# Fitting a minibinder to a four-helix bundle protein

A tyrosine near the end of a helix, with arginines nearby and a long tail beyond, marked the site on our target, a four-helix bundle protein from the Terrabacteria group.

The target: MSDYRTLDVWQLSHATRLEIYRLTASYPSSEQFGLISQTRRAASSITSNVAEGAGRGSRREYGRFLSYAIGSANETEDHLLLARDLGYLQPDTWRSITERLERIRSMLIRLRSYLLSAPNDAYPTTGNG

The starting binder, 84 residues long: SLPLFKTEEALNQAIKYQKKFQKRAFKLMAEKGVSKEEAEDILDEFHEEYEKNGGKPPASDEEVEKAMKQFEAFLEKKLKERAQ

That tyrosine was Tyr114. The binder's opening loop and first helix met it and the neighboring Arg110 and Leu111, while its second helix reached the target's Arg59 and tail. Every structure and outcome here was computed rather than measured. A script chose the edits, always applying them to the best design so far, the template.

## 1. Positions 11, 23 and 39

The Leu11→Phe/Lys23→Arg/Ala39→Phe design's predicted grip was far looser than the template's. Leu11 had rested against the target's Arg110 and Leu111, and Ala39 against its Tyr123, while Lys23 had no lasting contact. No reliable pose emerged. Either new ring may have crowded the interface.

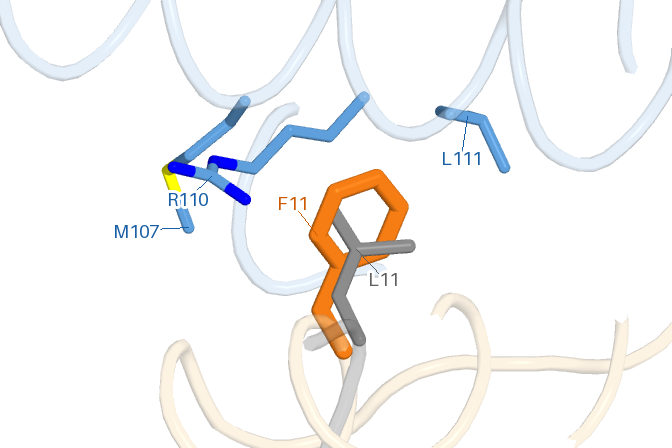
Leu11→Phe beside Met107, Arg110 and Leu111, with the old side chain gray, the new one orange and target residues blue. Here and below, any dashes link polar atoms that lie close in one sampled model; the description keeps to bonds found in a majority of the models.

## 2. Position 6

After Lys6→Glu, the binder was predicted to hold on about as tightly as the template. Lys6 had only grazed the target's Asp8. Glutamate paired backbones with it and hydrogen-bonded to the target's Thr6, yet these additions brought no clear benefit, and the template stayed.

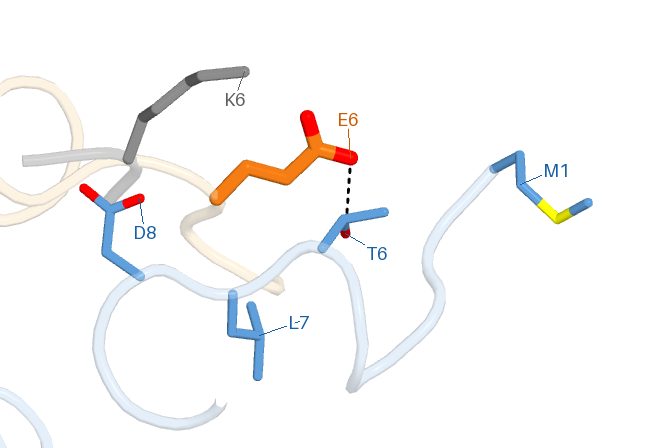
Lys6→Glu near the target's Thr6, Leu7 and Asp8.

## 3. Positions 8, 15 and 23

According to the prediction, Glu8→Phe/Ile15→Asp/Lys23→Glu made the binder far worse at holding the target. Glu8 had formed salt bridges with the target's Arg103 and Arg110, and Ile15 had lain against its Arg110 and Tyr114. The pose became uncertain. Removing a paired charge and putting a charge into a packed position were both plausible causes.

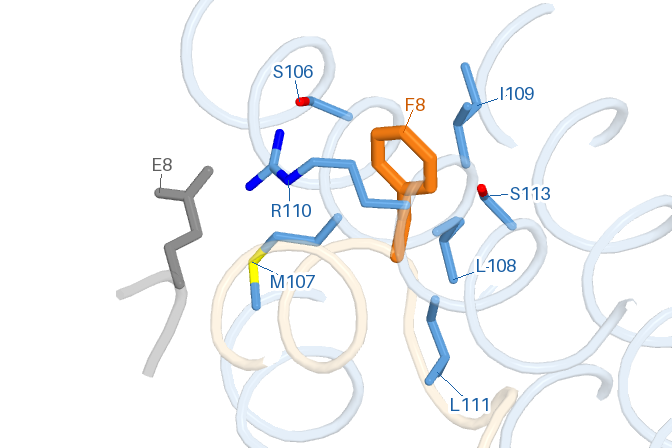
Glu8→Phe, laid onto the earlier pose, near the target's Met107, Arg110 and Leu111.

## 4. Position 30

Predicted binding by the Ala30→Arg design resembled the template's. Alanine had touched the target's Tyr123. Arginine spread along the tail from Ala122 to Pro124 and added backbone hydrogen bonds. Perhaps pinning a flexible side chain cost as much as it gained, and the edit was not kept.

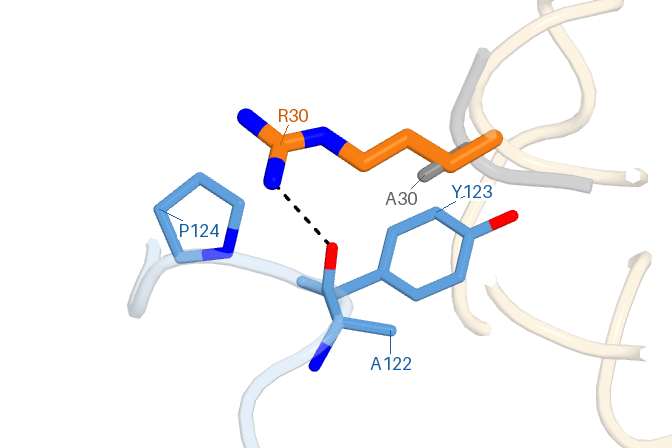
Ala30→Arg beside the target's Ala122, Tyr123 and Pro124.

## 5. Position 11

Leu11→Ala came out worse than the template in the prediction. No dependable pose remained, probably because a methyl group could not fill leucine's place against the target's Arg110 and Leu111. With the phenylalanine of design 1, this suggested a need for a medium-sized nonpolar residue, though only alanine was tested alone.

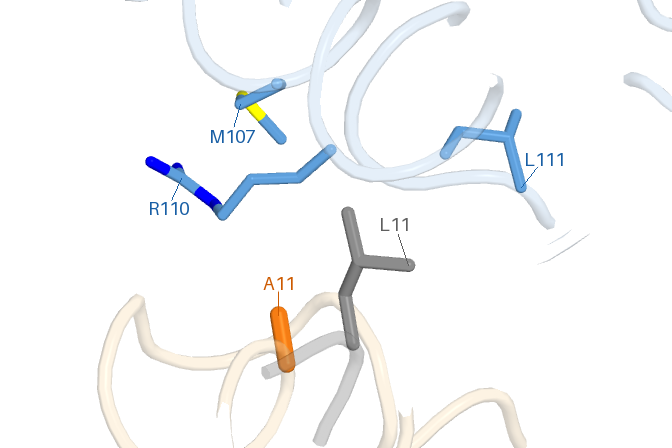
Leu11→Ala near the target's Met107, Arg110 and Leu111.

## 6. Position 14

The Ala14→Ser design looked, by computation, like a worse binder than the template. Alanine had sat against the target's Tyr114, and with serine the placement became doubtful. A small polar side chain may have offered that ring a poorer surface, and serine also favors helices less.

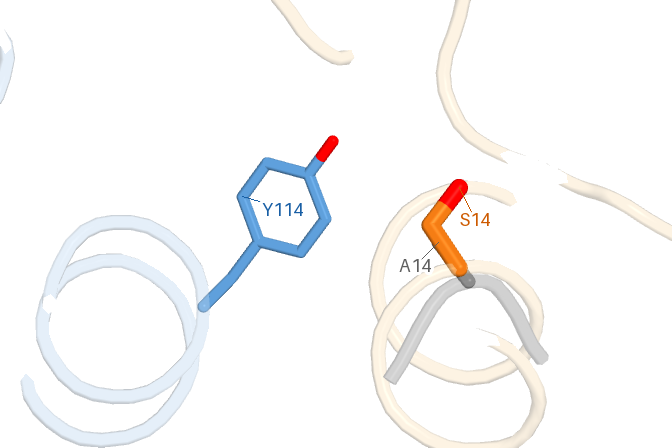
Ala14→Ser next to the target's Tyr114.

## 7. Positions 5, 36 and 47

The modelled grip of Phe5→Tyr/Lys36→Phe/His47→Trp was much looser than before. Phe5 had contacted the target's Leu111 and Tyr114, Lys36 its Pro119 and Tyr123, and His47 its Arg59. Added bulk might have interfered at any of these places, but without a trustworthy pose we could not tell where.

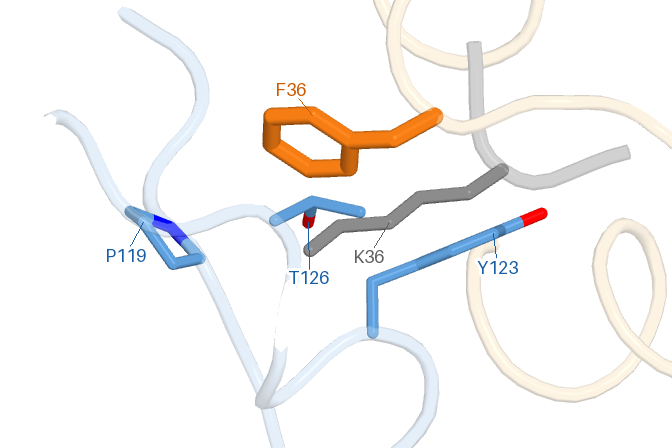
Lys36→Phe near the target's Pro119, Tyr123 and Thr126.

## 8. Positions 5, 14 and 40

After Phe5→Ile/Ala14→Tyr/Glu40→Arg, the computed hold was about as tight as the template's, which remained in place. Ile5 kept the target's Tyr114 but lost Leu111. Tyr14 also lay against Tyr114, so that position had room for a ring in this combination. Position 40 traded the target's Pro119 for a hydrogen bond to the Ser117 backbone, but brought a positive charge near its Arg60. Gains and losses may have cancelled.

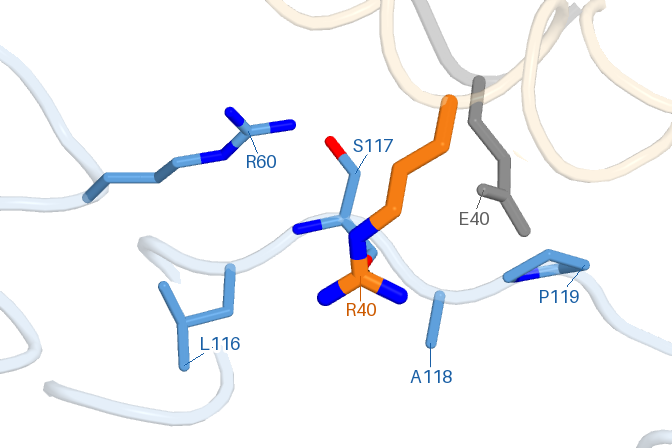
Glu40→Arg near the target's Arg60, Ser117 and Pro119.

## 9. Positions 4, 47 and 51

The prediction was that Leu4→Gln/His47→Asn/Glu51→Asp made the binder better at holding the target, and this became the template. Leu4 had hardly reached the target's Leu7 and Tyr62, whereas glutamine hydrogen-bonded to Tyr62 and the backbone of Ala54. Asn47 stayed against the target's Arg59 and added a hydrogen bond to Ser117, and Asp51 preserved the salt bridge to Arg59. The binder's Gln18 lost its bond to that arginine. Amides seemed to suit these polar surroundings, although no edit could be credited individually.

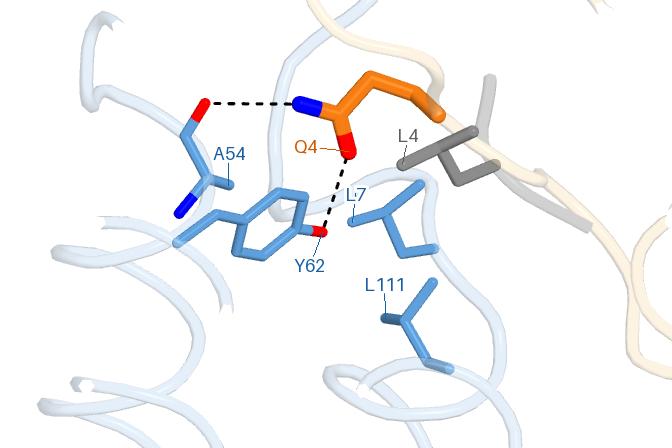
Leu4→Gln among the target's Leu7, Ala54, Tyr62 and Leu111.

## 10. Positions 2, 8 and 19

Expected binding by Leu2→Gly/Glu8→Met/Lys19→Arg trailed that of the template. Glycine gave up leucine's contacts with the target's Gly57, Ser58, Arg59 and Tyr62. Methionine still touched the target's Met107 and Arg110 but could not form salt bridges. Arg19, replacing an unengaged lysine, hydrogen-bonded to the target's Ser113 and Leu116, apparently too little compensation.

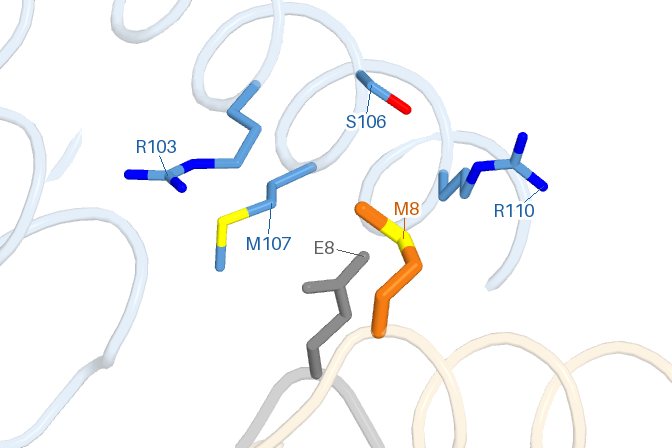
Glu8→Met near the target's Arg103, Met107 and Arg110.

## 11. Position 22

Set against the template, Gln22→Lys was predicted to bind better, and it was carried forward. Glutamine had just brushed the target's Ser117. Lysine hydrogen-bonded to Asn120 and the backbones of Leu116 and Ala118, while the binder's Phe26 gained contact with Ala118 and Pro119. Backbone carbonyls just past a helix's end are natural partners for a positive charge, which probably explained the gain.

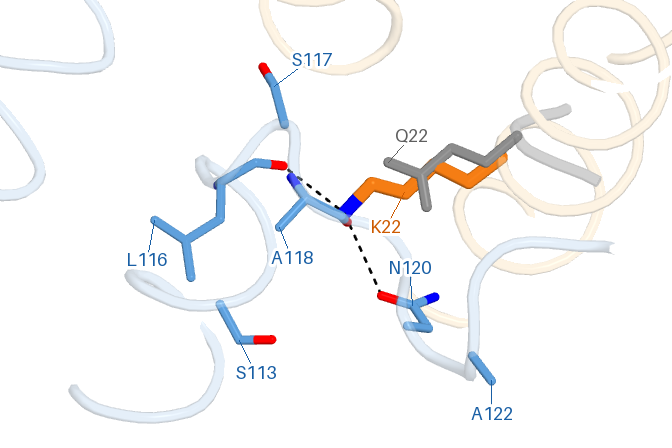
Gln22→Lys beside the target's Leu116, Ser117, Ala118 and Asn120.

## 12. Position 26

In the model, Phe26→Lys looked like a far worse binder than the template. The ring had gathered the target's Ser117, Ala118, Pro119, Tyr123 and Pro124 around it, but lysine made no persistent contact. The binder's Lys22 also traded its bonds to Leu116 and Ala118 for one to Ser117. The tail evidently needed a broad nonpolar surface to settle on.

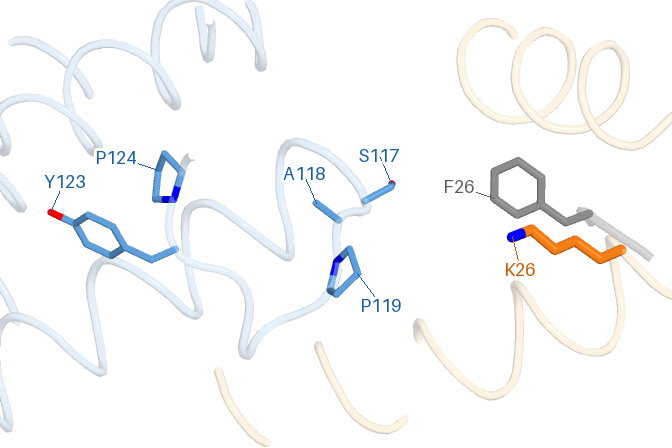
Phe26→Lys near the target's Ala118, Pro119, Tyr123 and Pro124.

## 13. Position 5

With Phe5→Asn, the predicted grip was far looser than before, and no convincing pose was found. Phenylalanine had covered the target's Leu111 and Tyr114, a poor environment for a small amide. Since isoleucine had been tolerated alongside other edits, nonpolar character probably mattered more than the ring itself.

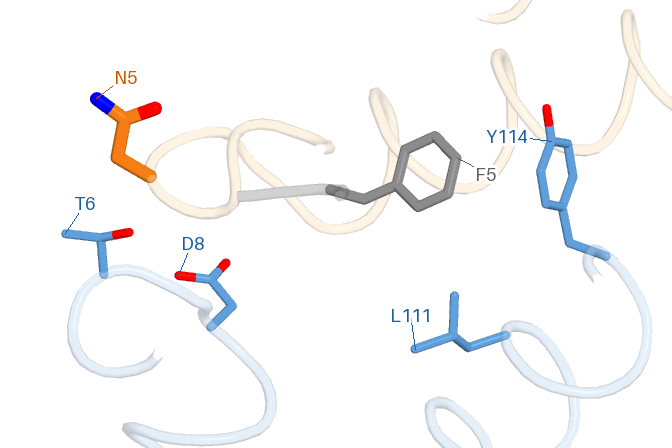
Phe5→Asn, laid onto the earlier pose, near the target's Leu111 and Tyr114.

## 14. Position 6

After Lys6→Asn, the binder was expected to hold on much more loosely than the template, and its position became uncertain. By now Lys6 made a backbone-to-backbone hydrogen bond with the target's Asp8. Asparagine could in principle have made it too, so the contacts did not explain the result.

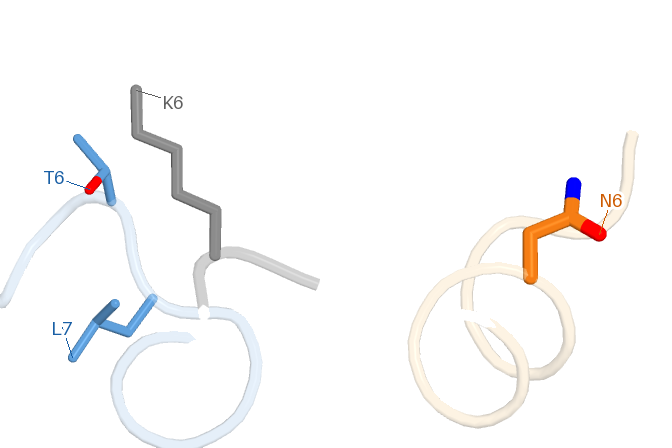
Lys6→Asn, laid onto the earlier pose, near the target's Thr6 and Leu7.

## 15. Position 6

According to the calculation, Lys6→Ser made the binder worse at holding the target. The backbone bond to the target's Asp8 survived, but the binder's Glu8 and Leu11 lost packing against Arg110, and Phe26 against Ala118. Given that glutamate was tolerated earlier, a longer side chain may have helped maintain the loop's shape, whatever its charge.

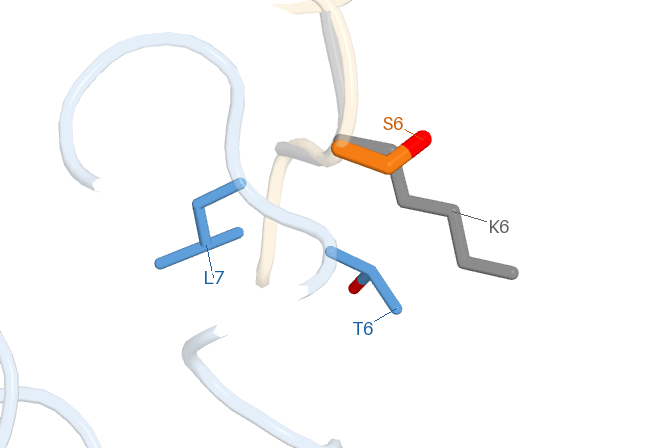
Lys6→Ser near the target's Thr6 and Leu7.

## 16. Positions 6, 22 and 47

Modelled binding by Lys6→Ala/Lys22→Phe/Asn47→Val fell far behind the template's. Ala6 lost the backbone bond to the target's Asp8, Phe22 leaned on Ser117 in place of lysine's hydrogen bonds, and Val47 scarcely reached Arg59. The whole binder shifted, perhaps because several polar anchors disappeared together.

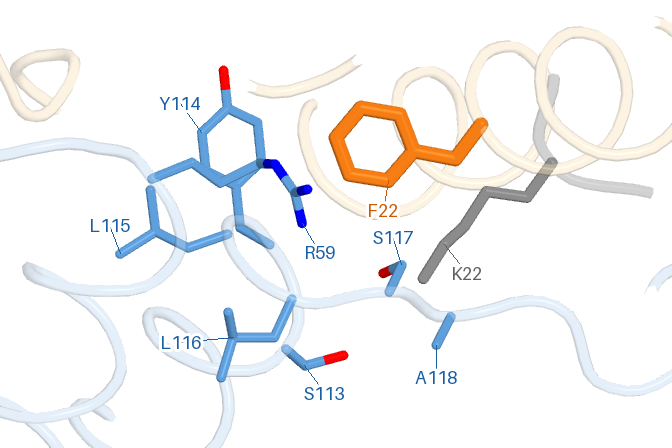
Lys22→Phe near the target's Leu116, Ser117 and Ala118.

## 17. Position 44

Asp44→Glu came out better than the template in the prediction and replaced it. Aspartate had formed a salt bridge with the target's Arg60 and a hydrogen bond with Ser117, and glutamate retained only the bridge. Its extra reach may have eased the geometry, though the contacts alone did not account for the improvement.

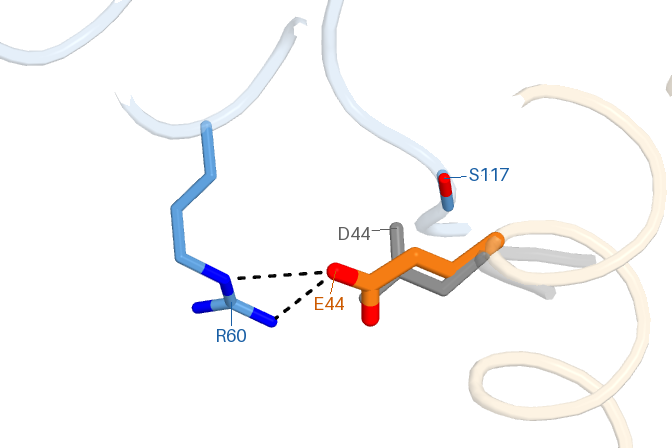
Asp44→Glu near the target's Arg60 and Ser117.

## 18. Positions 2, 19 and 40

The Leu2→Ala/Lys19→Tyr/Glu40→Leu design looked, as modelled, like a much worse binder than the template. Leu2 had nestled against the target's Arg56 through Arg59 and Tyr62, and alanine let go of them all. Tyr19 gained the target's Tyr114, while Leu40 kept Ala118 but lost Pro119. As in design 10, shortening Leu2 was a suspect, though it was never tested alone.

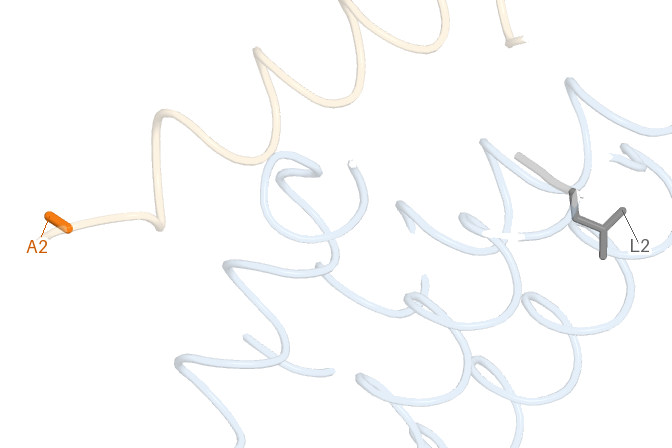
Leu2→Ala, with the old binder laid onto the new pose and no target residue close enough to draw.

## 19. Positions 4, 23 and 36

For Gln4→Ala/Lys23→Ala/Lys36→Glu, the predicted grip was far looser than the template's. Ala4 lost glutamine's hydrogen bonds to the target's Ala54 and Tyr62, and position 23 remained out of contact. Glu36 kept the target's Tyr123 but lost Pro119, from which the binder's Phe26 also slipped. Weakening both the loop and the hold on the tail probably contributed.

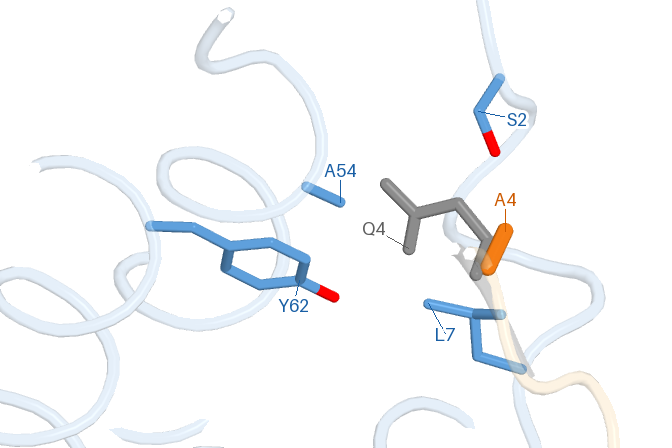
Gln4→Ala near the target's Leu7, Ala54 and Tyr62.

## What this target wanted

The best design was design 17, carrying Leu4→Gln/Gln22→Lys/Asp44→Glu/His47→Asn/Glu51→Asp. It had a confidently modelled interface and was predicted to bind far better than the start.

Its sequence: SLPQFKTEEALNQAIKYQKKFKKRAFKLMAEKGVSKEEAEDILEEFNEEYDKNGGKPPASDEEVEKAMKQFEAFLEKKLKERAQ

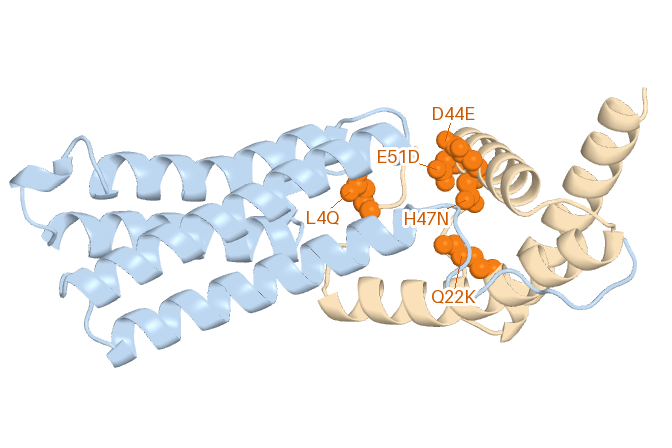
The final complex, with the target pale blue, the binder pale orange and side chains that differ from the start as orange spheres.

The predictions favored a nonpolar center, with the binder's Phe5, Leu11, Ala14 and Ile15 around the target's Arg110, Leu111 and Tyr114, and its Phe26 supporting the tail at Pro119 and Tyr123. Around that center they favored matched polar groups: binder Lys22 for the target's backbone just past the helix, Glu44 for Arg60, Asp51 for Arg59, and Glu8 for Arg103 and Arg110. In the binder's opening loop, they favored Leu2 and Gln4 near the target's Tyr62, and a long side chain at position 6. Support for positions 2, 4, 8, 15 and 51 came only from combined edits and modelled contacts.

The predictions argued against asparagine at binder position 5, serine at 14, lysine at 26, and shortening Leu11 or Lys6. Extra contacts alone did not ensure better predicted binding. The favored designs kept the nonpolar center intact and adjusted the polar side chains around it.